The starting design was a 65-residue minibinder of three helices, modelled with its first two helices lying across strands and loops of a FeoA family protein from Thermosipho.

Target sequence: MTLEQVPECTKVKILSIRDSIIRNRILGLGIVPGCIVEVIRTSPLGDPRMYKVFNKMVSLRNSEAKIIEVSLIDESIPLIFASDGEYEVVELCGGRMFRRKMELLGVYVGKEISVINGNIKLNDEVINMGDGMKKKIILRRL

Starting binder sequence: SRQALLEALREDQDQFDEIADKEAAGEIVSNEETQAILDAAGELYDRILEEGGDDVLDEDRRLNQ

The predicted pose of the binder on its target:
Amino acid sequence: MTLEQVPECTKVKILSIRDSIIRNRILGLGIVPGCIVEVIRTSPLGDPRMYKVFNKMVSLRNSEAKIIEVSLIDESIPLIFASDGEYEVVELCGGRMFRRKMELLGVYVGKEISVINGNIKLNDEVINMGDGMKKKIILRRL
Amino acid sequence: SRQALLEALREDQDQFDEIADKEAAGEIVSNEETQAILDAAGELYDRILEEGGDDVLDEDRRLNQ
């Protein structure tokens, strides 16, 4: 998985940076193997995006982010990438209307949920949703 | 209006492009400059939801059947 593929509000661990003429500039931003990077905001056209590295905000073009290999971490898993298991909701990455809609479904920050075949299971009911919404629900593996 | 919203989105994109271009050129961009862009983008996002929330409302109706 490369960094440009990571949904907003998601934290990932840097695995490696491909050899490229921009590699040293990326390293100079503090993006090194083992560090944690968070995707903060996407521009209206989808490129560039802003990331948080330690305490600094940095901007990368998607062409730059593509040379950065990453892995998900247990504390920051978008539902769209979640394997079957038990999770806690840690962030709802949307506006007031999205958060209210999730609350009506029983999905809110701090809620413990099960994931079965990419869907949230609450009580005895499986909640189906589109991929766009699954990118906005950020989980922590229990 | 739709046209005003599209112009605001264009201005928001221009701000993101400017920061990315500065950083690619090796210029230092302060956290204050970046935060101002993020604040403006958040205000625009809120405006889009208020003026163009029909698709969000349609999704809500599908789930509440």
């Amino acid at each position: 998985m490369t960094l440009e593929q990571v949904p907003e509000c998601t934290k990932v661990k840097i695995l490696s940076i491909r050899d490229s003429i921009i590699r040293n500039r990326i390293l100079g931003l503090g993006i090194v193997p083992g560090c944690i990077v968070e995707v903060i905001r996407t521009s209206p056209l989808g490129d560039p995006r802003m990331y948080k590295v330690f305490n600094k905000m940095v901007s990368l073009r998607n062409s730059e982010a593509k040379i950065i290999e990453v892995s998900l971490i247990d504390e920051s898993i978008p539902l769209i990438f979640a394997s079957d298991g038990e999770y806690e909701v840690v962030e709802l990455c949307g506006g007031r209307m999205f958060r209210r809609k999730m609350e009506l479904l029983g999905v809110y920050v701090g809620k413990e949920i099960s994931v079965i075949n990419g869907n949230i299971k609450l009580n005895d009911e499986v909640i189906n949703m589109g991929d766009g919404m699954k990118k906005k629900i950020i989980l922590r593996r229990l | 209006s739709r046209q005003a919203l599209l112009e605001a989105l264009r201005e928001d994109q221009d701000q993101f492009d400017e920061i990315a271009d500065k950083e690619a050129a090796g210029e230092i961009v302060s956290n204050e400059e970046t935060q101002a862009i993020l604040d403006a983008a958040g205000e625009l996002y809120d405006r889009i939801l208020e003026e163009g929330g029909d698709d969000v409302l349609d999704e809500d109706r599908r789930l509440n059947q």

On binder helix 1, Leu9, Asp12, Gln13 and Phe16 gathered around the target's Pro44 loop, while Asp17 and Asp21 formed salt bridges with target Arg61. On helix 2, Thr34, Ile37 and Leu38 covered target Met50. All structures and shifts in binding described here were computed from predicted interfaces, not measured. Each mutant was made from, and compared with, the best design so far, called the template.

N31D replaced a helix 2 asparagine that hydrogen-bonded to the backbone of target Asn55 and Met57. Predicted binding dropped, and the change was discarded. The mutant could not be placed reliably, but aspartate lacks the amide that donates hydrogen bonds to backbone carbonyls, which may explain the loss.

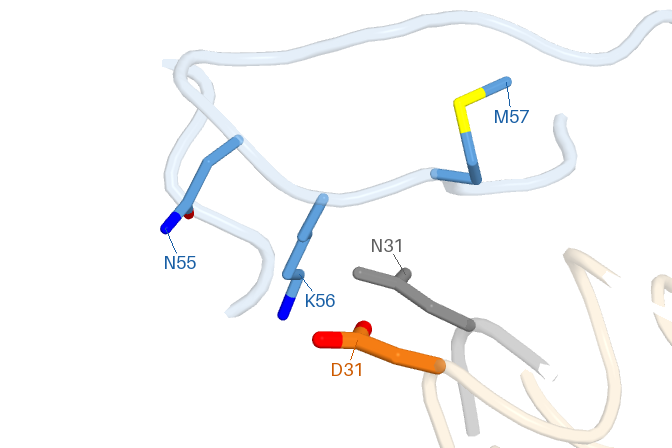
N31D near target Asn55, Lys56 and Met57, with the old side chain gray, the new one orange and target residues blue. Each close-up shows one of several predicted models, with close polar atoms joined by dashes; the discussion ignores those that don't recur across predictions.

Q13S was combined with D60S. Binder Gln13 had hydrogen-bonded to target Ser43 and the backbone of Leu45 and Asp47, whereas Asp60, on helix 3, had no stable contact. The mutant was predicted to underperform the template by a wide margin and was set aside. Its pose was uncertain. Serine was probably too short to replace the glutamine's bonds, although the two changes were not separated.

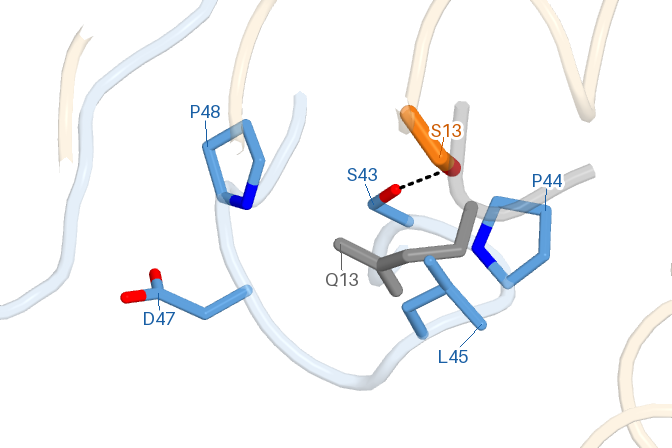
Q13S beside target Ser43, Pro44, Leu45 and Asp47.

E59W altered a helix 3 glutamate that did not consistently reach the target. Computed affinity was essentially unchanged, and the template stood. The tryptophan lay against target Pro44, so an added nonpolar contact did not by itself bring a benefit.

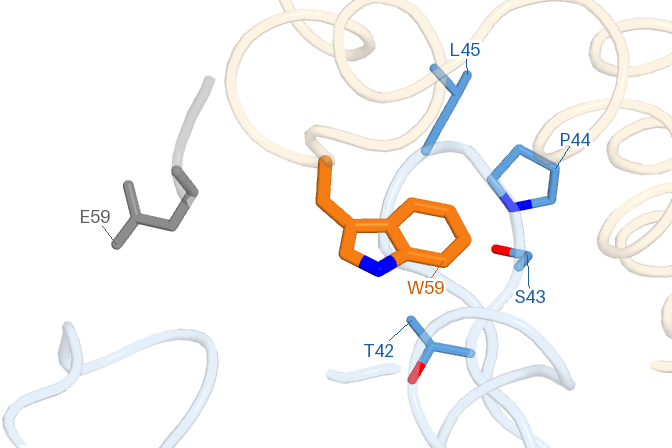
E59W with target Thr42, Ser43, Pro44 and Leu45.

D60F put an aromatic ring in place of the binder's unengaged Asp60. Predicted binding rose sharply, and this mutant became the template. Phe60 rested on target Pro44 and Leu45, and its helix 3 neighbours joined in: Leu57 met the proline, binder Arg61 hydrogen-bonded to that proline's backbone, and Asn64 met the leucine. Covering the nonpolar loop with a ring probably anchored the third helix.

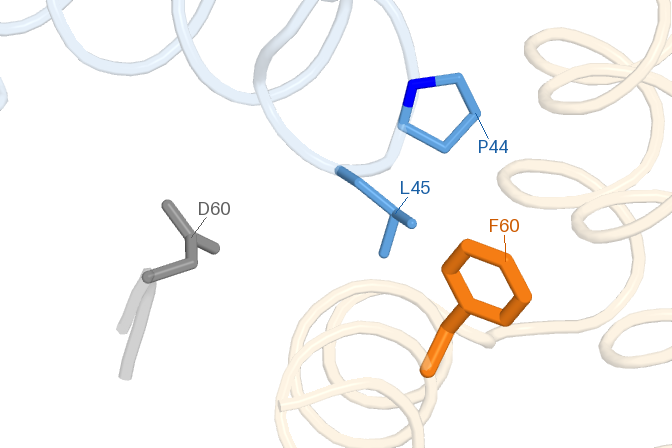
D60F beside target Pro44 and Leu45.

F60S exchanged that ring, which covered target Pro44 and Leu45, for a small polar group. Modelled binding fell far short of the template's, so Phe60 stayed. Serine made no lasting contact, and binder Leu57 and Arg61 lost their hold on target Pro44. The earlier gain therefore seemed to come from the ring rather than from removal of the aspartate's charge.

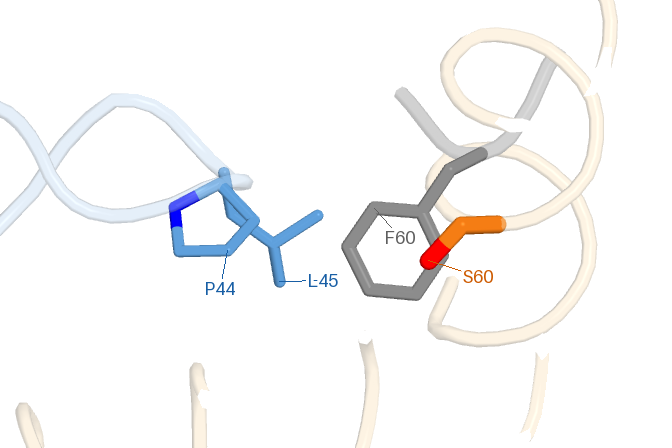
F60S beside target Pro44 and Leu45.

D12I and L49E were made together. Binder Asp12 had touched target Pro44, while Leu49, on helix 2, had no regular partner. The pair gave a predicted gain in affinity and was carried forward. Ile12 kept the proline contact, and Glu49 reached target Gly95 and Met97, hydrogen-bonding to the backbone of Arg96, Met97 and Phe98. Binder Tyr45 also gained a bond to the backbone of target Thr42. Isoleucine may suit the proline better, and glutamate may cap exposed amides at the start of a target helix, but neither change could be credited alone.

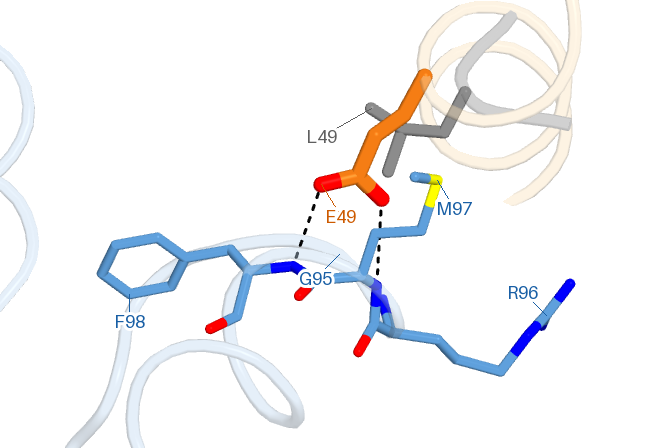
L49E with target Gly95, Arg96, Met97 and Phe98.

E23Q was paired with Y45F. On helix 1, Glu23 had contacted target Arg25, Val58 and Ser59; on helix 2, Tyr45 had lain against target Arg41 and Pro44 while bonding to the Thr42 backbone. Predicted binding stayed level, and neither change was kept. Gln23 bonded to the backbone of target Met57 and Ser59 but no longer to Arg25, and Phe45 retained only the ring contacts. The tyrosine hydroxyl appeared dispensable, unless the changes offset each other.

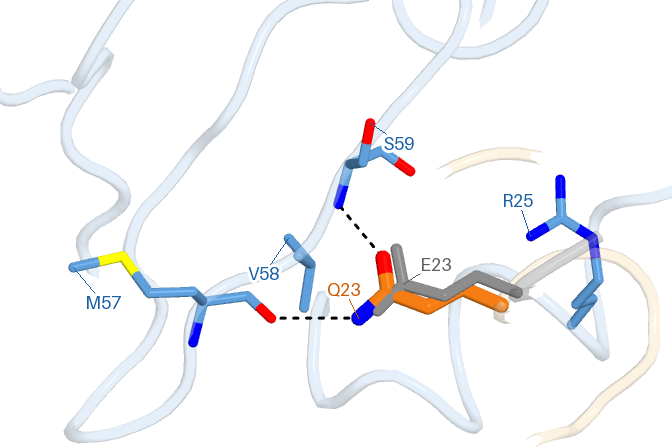
E23Q among target Arg25, Met57, Val58 and Ser59.

E23Q was then combined with D46E, which lengthened a helix 2 aspartate that only grazed target Gly95 and Arg96. Computed binding paralleled that of the template, which was retained. Gln23 behaved as before, and Glu46 formed a salt bridge and a backbone hydrogen bond with target Arg96. Such bonds may barely repay the cost of shedding water and ordering flexible side chains.

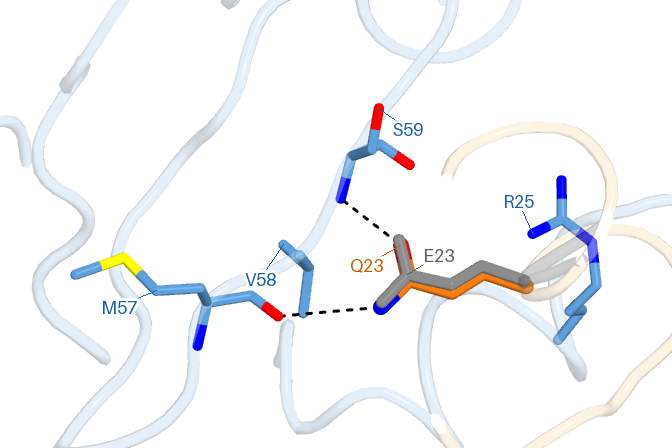
E23Q with target Arg25, Met57, Val58 and Ser59.

T34L replaced the helix 2 threonine lying on target Met50 and Met57. No real change in affinity was predicted, and threonine stayed. Leucine touched the same methionines, while binder Ile37 gained and Ile19 lost contact with target Met50, suggesting an even trade.

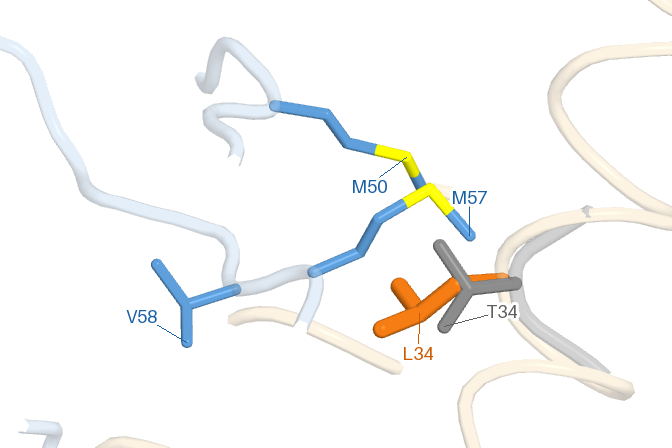
T34L near target Met50, Met57 and Val58.

R61A shortened the binder arginine that bonded to the backbone of target Pro44 and leaned on Leu45. Modelled binding held steady, and the change was not adopted. Alanine only brushed target Leu45, implying that the arginine's contacts contributed little.

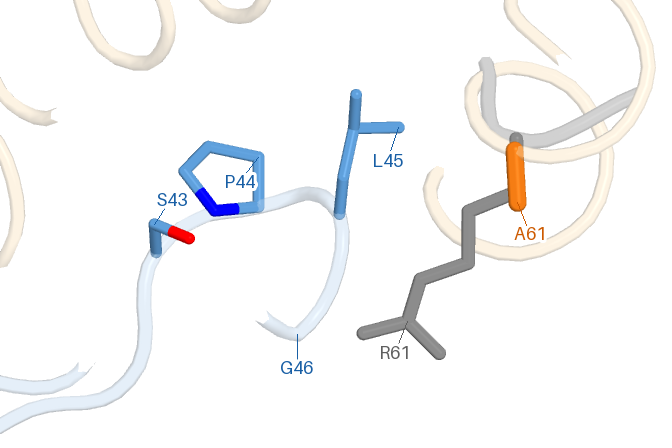
R61A beside target Ser43, Pro44, Leu45 and Gly46.

F16V and E49Y altered separate patches. Binder Phe16 had sat among target Arg41, Ser43, Pro44, Pro48 and Met50, and Glu49 had bonded to the target backbone from Arg96 to Phe98. In the prediction, the mutant greatly underperformed the template and was dropped. Val16 no longer reached target Arg41 or Pro44, and Tyr49 scarcely met target Met97, without the backbone bonds. An underfilled central site, the loss of the helix cap or both could have been responsible.

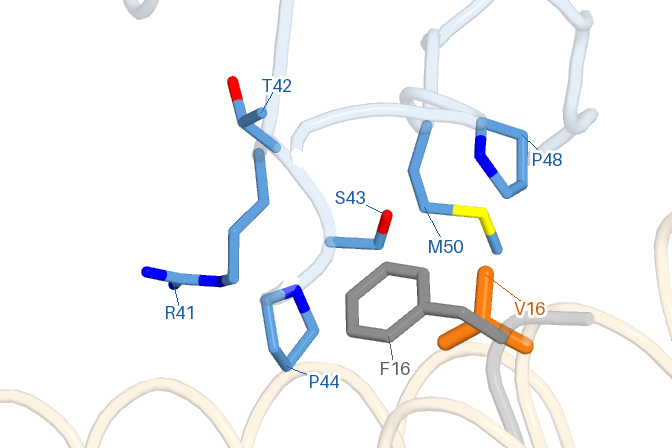
F16V among target Arg41, Ser43, Pro44, Pro48 and Met50.

A24Y was made with Y45I. Ala24, on helix 1, had made marginal contact with target Arg25 and Glu64, and binder Tyr45 had engaged target Arg41, Thr42 and Pro44. Expected affinity was about the same, leaving the template in place. Tyr24 settled against target Arg25 and Glu64, whereas Ile45 kept only target Arg41. A gain at one site may have balanced a loss at the other, or both may have mattered little.

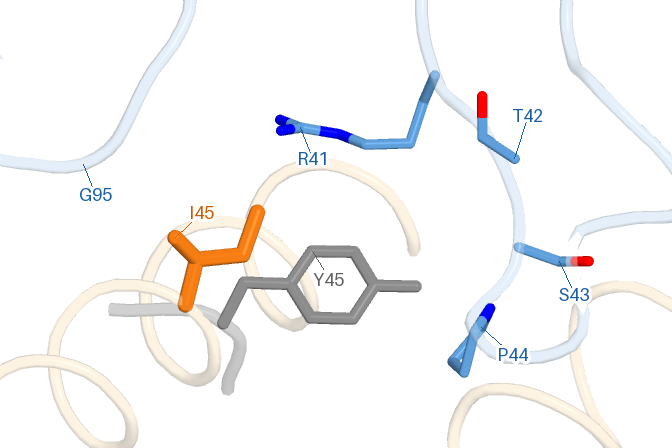
Y45I with target Arg41, Thr42, Pro44 and Gly95.

I19S replaced a helix 1 isoleucine that touched target Met50. Predicted binding remained level, and the change was not retained. Serine hydrogen-bonded to target Ser59, and binder Ile37 took up contact with the methionine, which may have compensated.

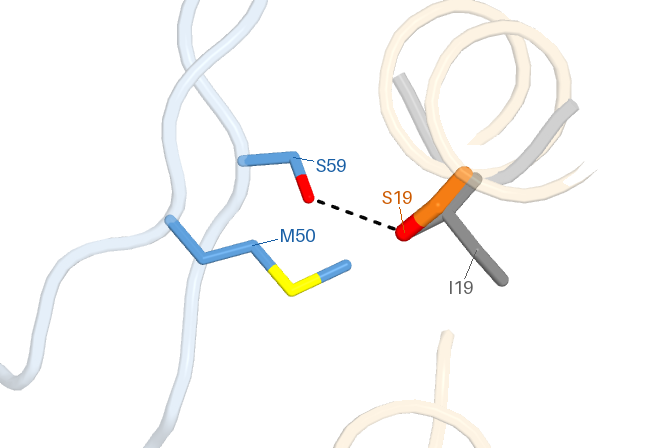
I19S near target Met50 and Ser59.

L38A trimmed a helix 2 leucine that lay against target Ile40, Arg41 and Met50. The mutant outperformed the template in modelled binding and replaced it. Ala38 still touched target Arg41 and now hydrogen-bonded to it through its own backbone. Binder Phe16, Asn31 and Ile37 gained contacts with target Thr42, Met57 and Met50, respectively, although Glu49 lost its bond to target Met97. The smaller side chain probably let the helix sit closer to the target strand.

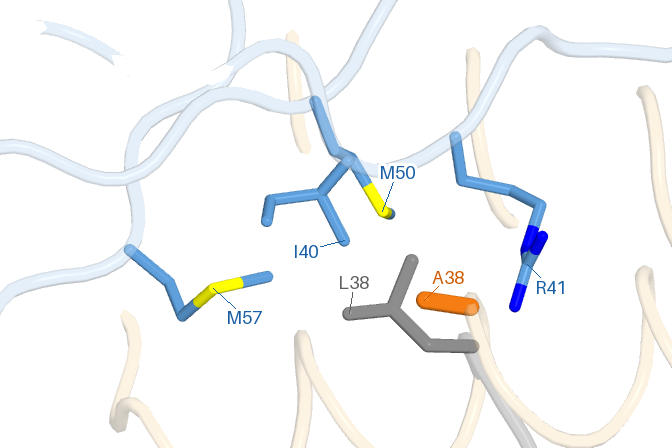
L38A with target Ile40, Arg41, Met50 and Met57.

E23Q and T34L were combined on this template, where binder Glu23 contacted target Arg25, Val58 and Ser59, and Thr34 met target Met50 and Met57. Computed affinity did not shift appreciably, and neither change was kept. Gln23 held only target Ser59, while Leu34 added target Val58 to the methionines. Both positions again appeared tolerant of these substitutions.

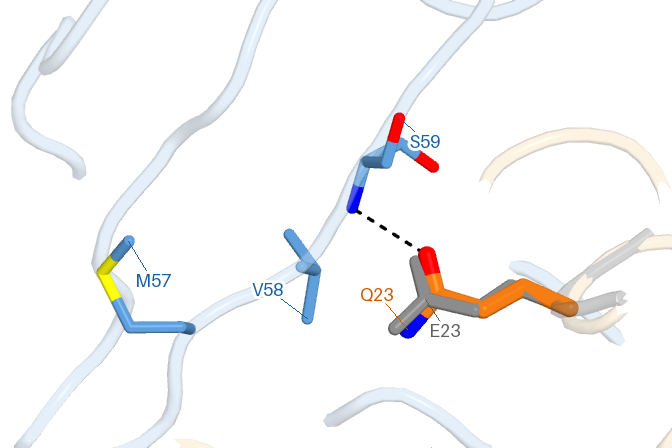
E23Q beside target Met57, Val58 and Ser59.

A41I enlarged a helix 2 alanine that rested on target Arg41. Predicted binding declined, so alanine was kept. Isoleucine additionally reached target Ser43 and Pro44, but binder Asn31, Ala38 and Tyr45 lost their packing against target Met57, Arg41 and Pro44, respectively. The branched side chain may have wedged the helix away.

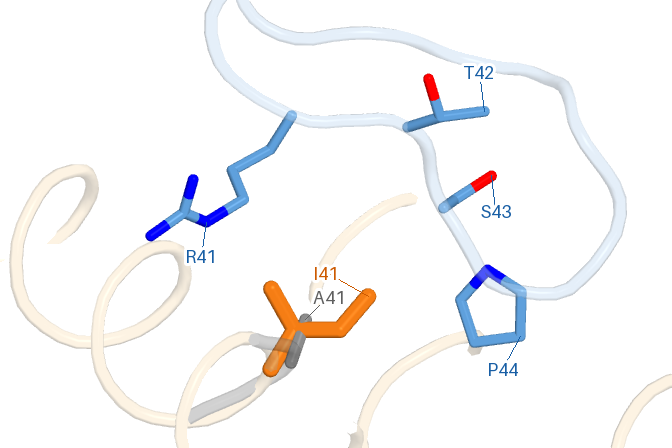
A41I with target Arg41, Thr42, Ser43 and Pro44.

The best design overall carried D12I, L38A, L49E and D60F. Its interface was modelled with confidence, and it was predicted to bind far better than the starting design.

Final binder sequence: SRQALLEALREIQDQFDEIADKEAAGEIVSNEETQAIADAAGELYDRIEEEGGDDVLDEFRRLNQ

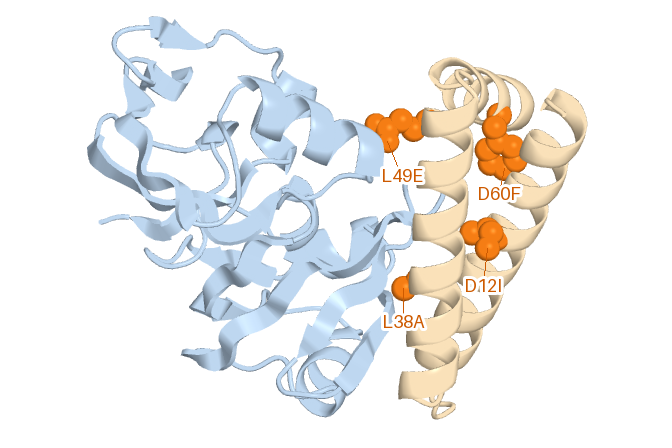
The final complex, with the target pale blue, the binder pale orange and the side chains that differ from the start as orange spheres.

Overall, the predictions favored a binder that enclosed the target's Pro44 and Leu45 with nonpolar side chains. The clearest evidence was for an aromatic ring at binder position 60, accompanied by Leu9, Ile12, Phe16 and Leu57. They also favored polar groups matched to the target backbone: an amide at binder position 31 and, on the evidence of paired changes only, glutamine at 13 and glutamate at 49. Support for Ile12 and Phe16 was likewise from paired changes. The capping role of Glu49 remained tentative, since in the final model it only lay against target Met97, while binder Glu50 paired with target Arg96.

Facing target Arg41, alanine was preferred at binder positions 38 and 41, whereas positions 19, 23, 24, 34, 45, 46, 59 and 61 accepted the changes tried without net benefit. The predictions argued against bulk at 38 or 41, aspartate at 31, a small polar residue at 60 and, less certainly, shorter side chains at 13 or 16 or tyrosine at 49.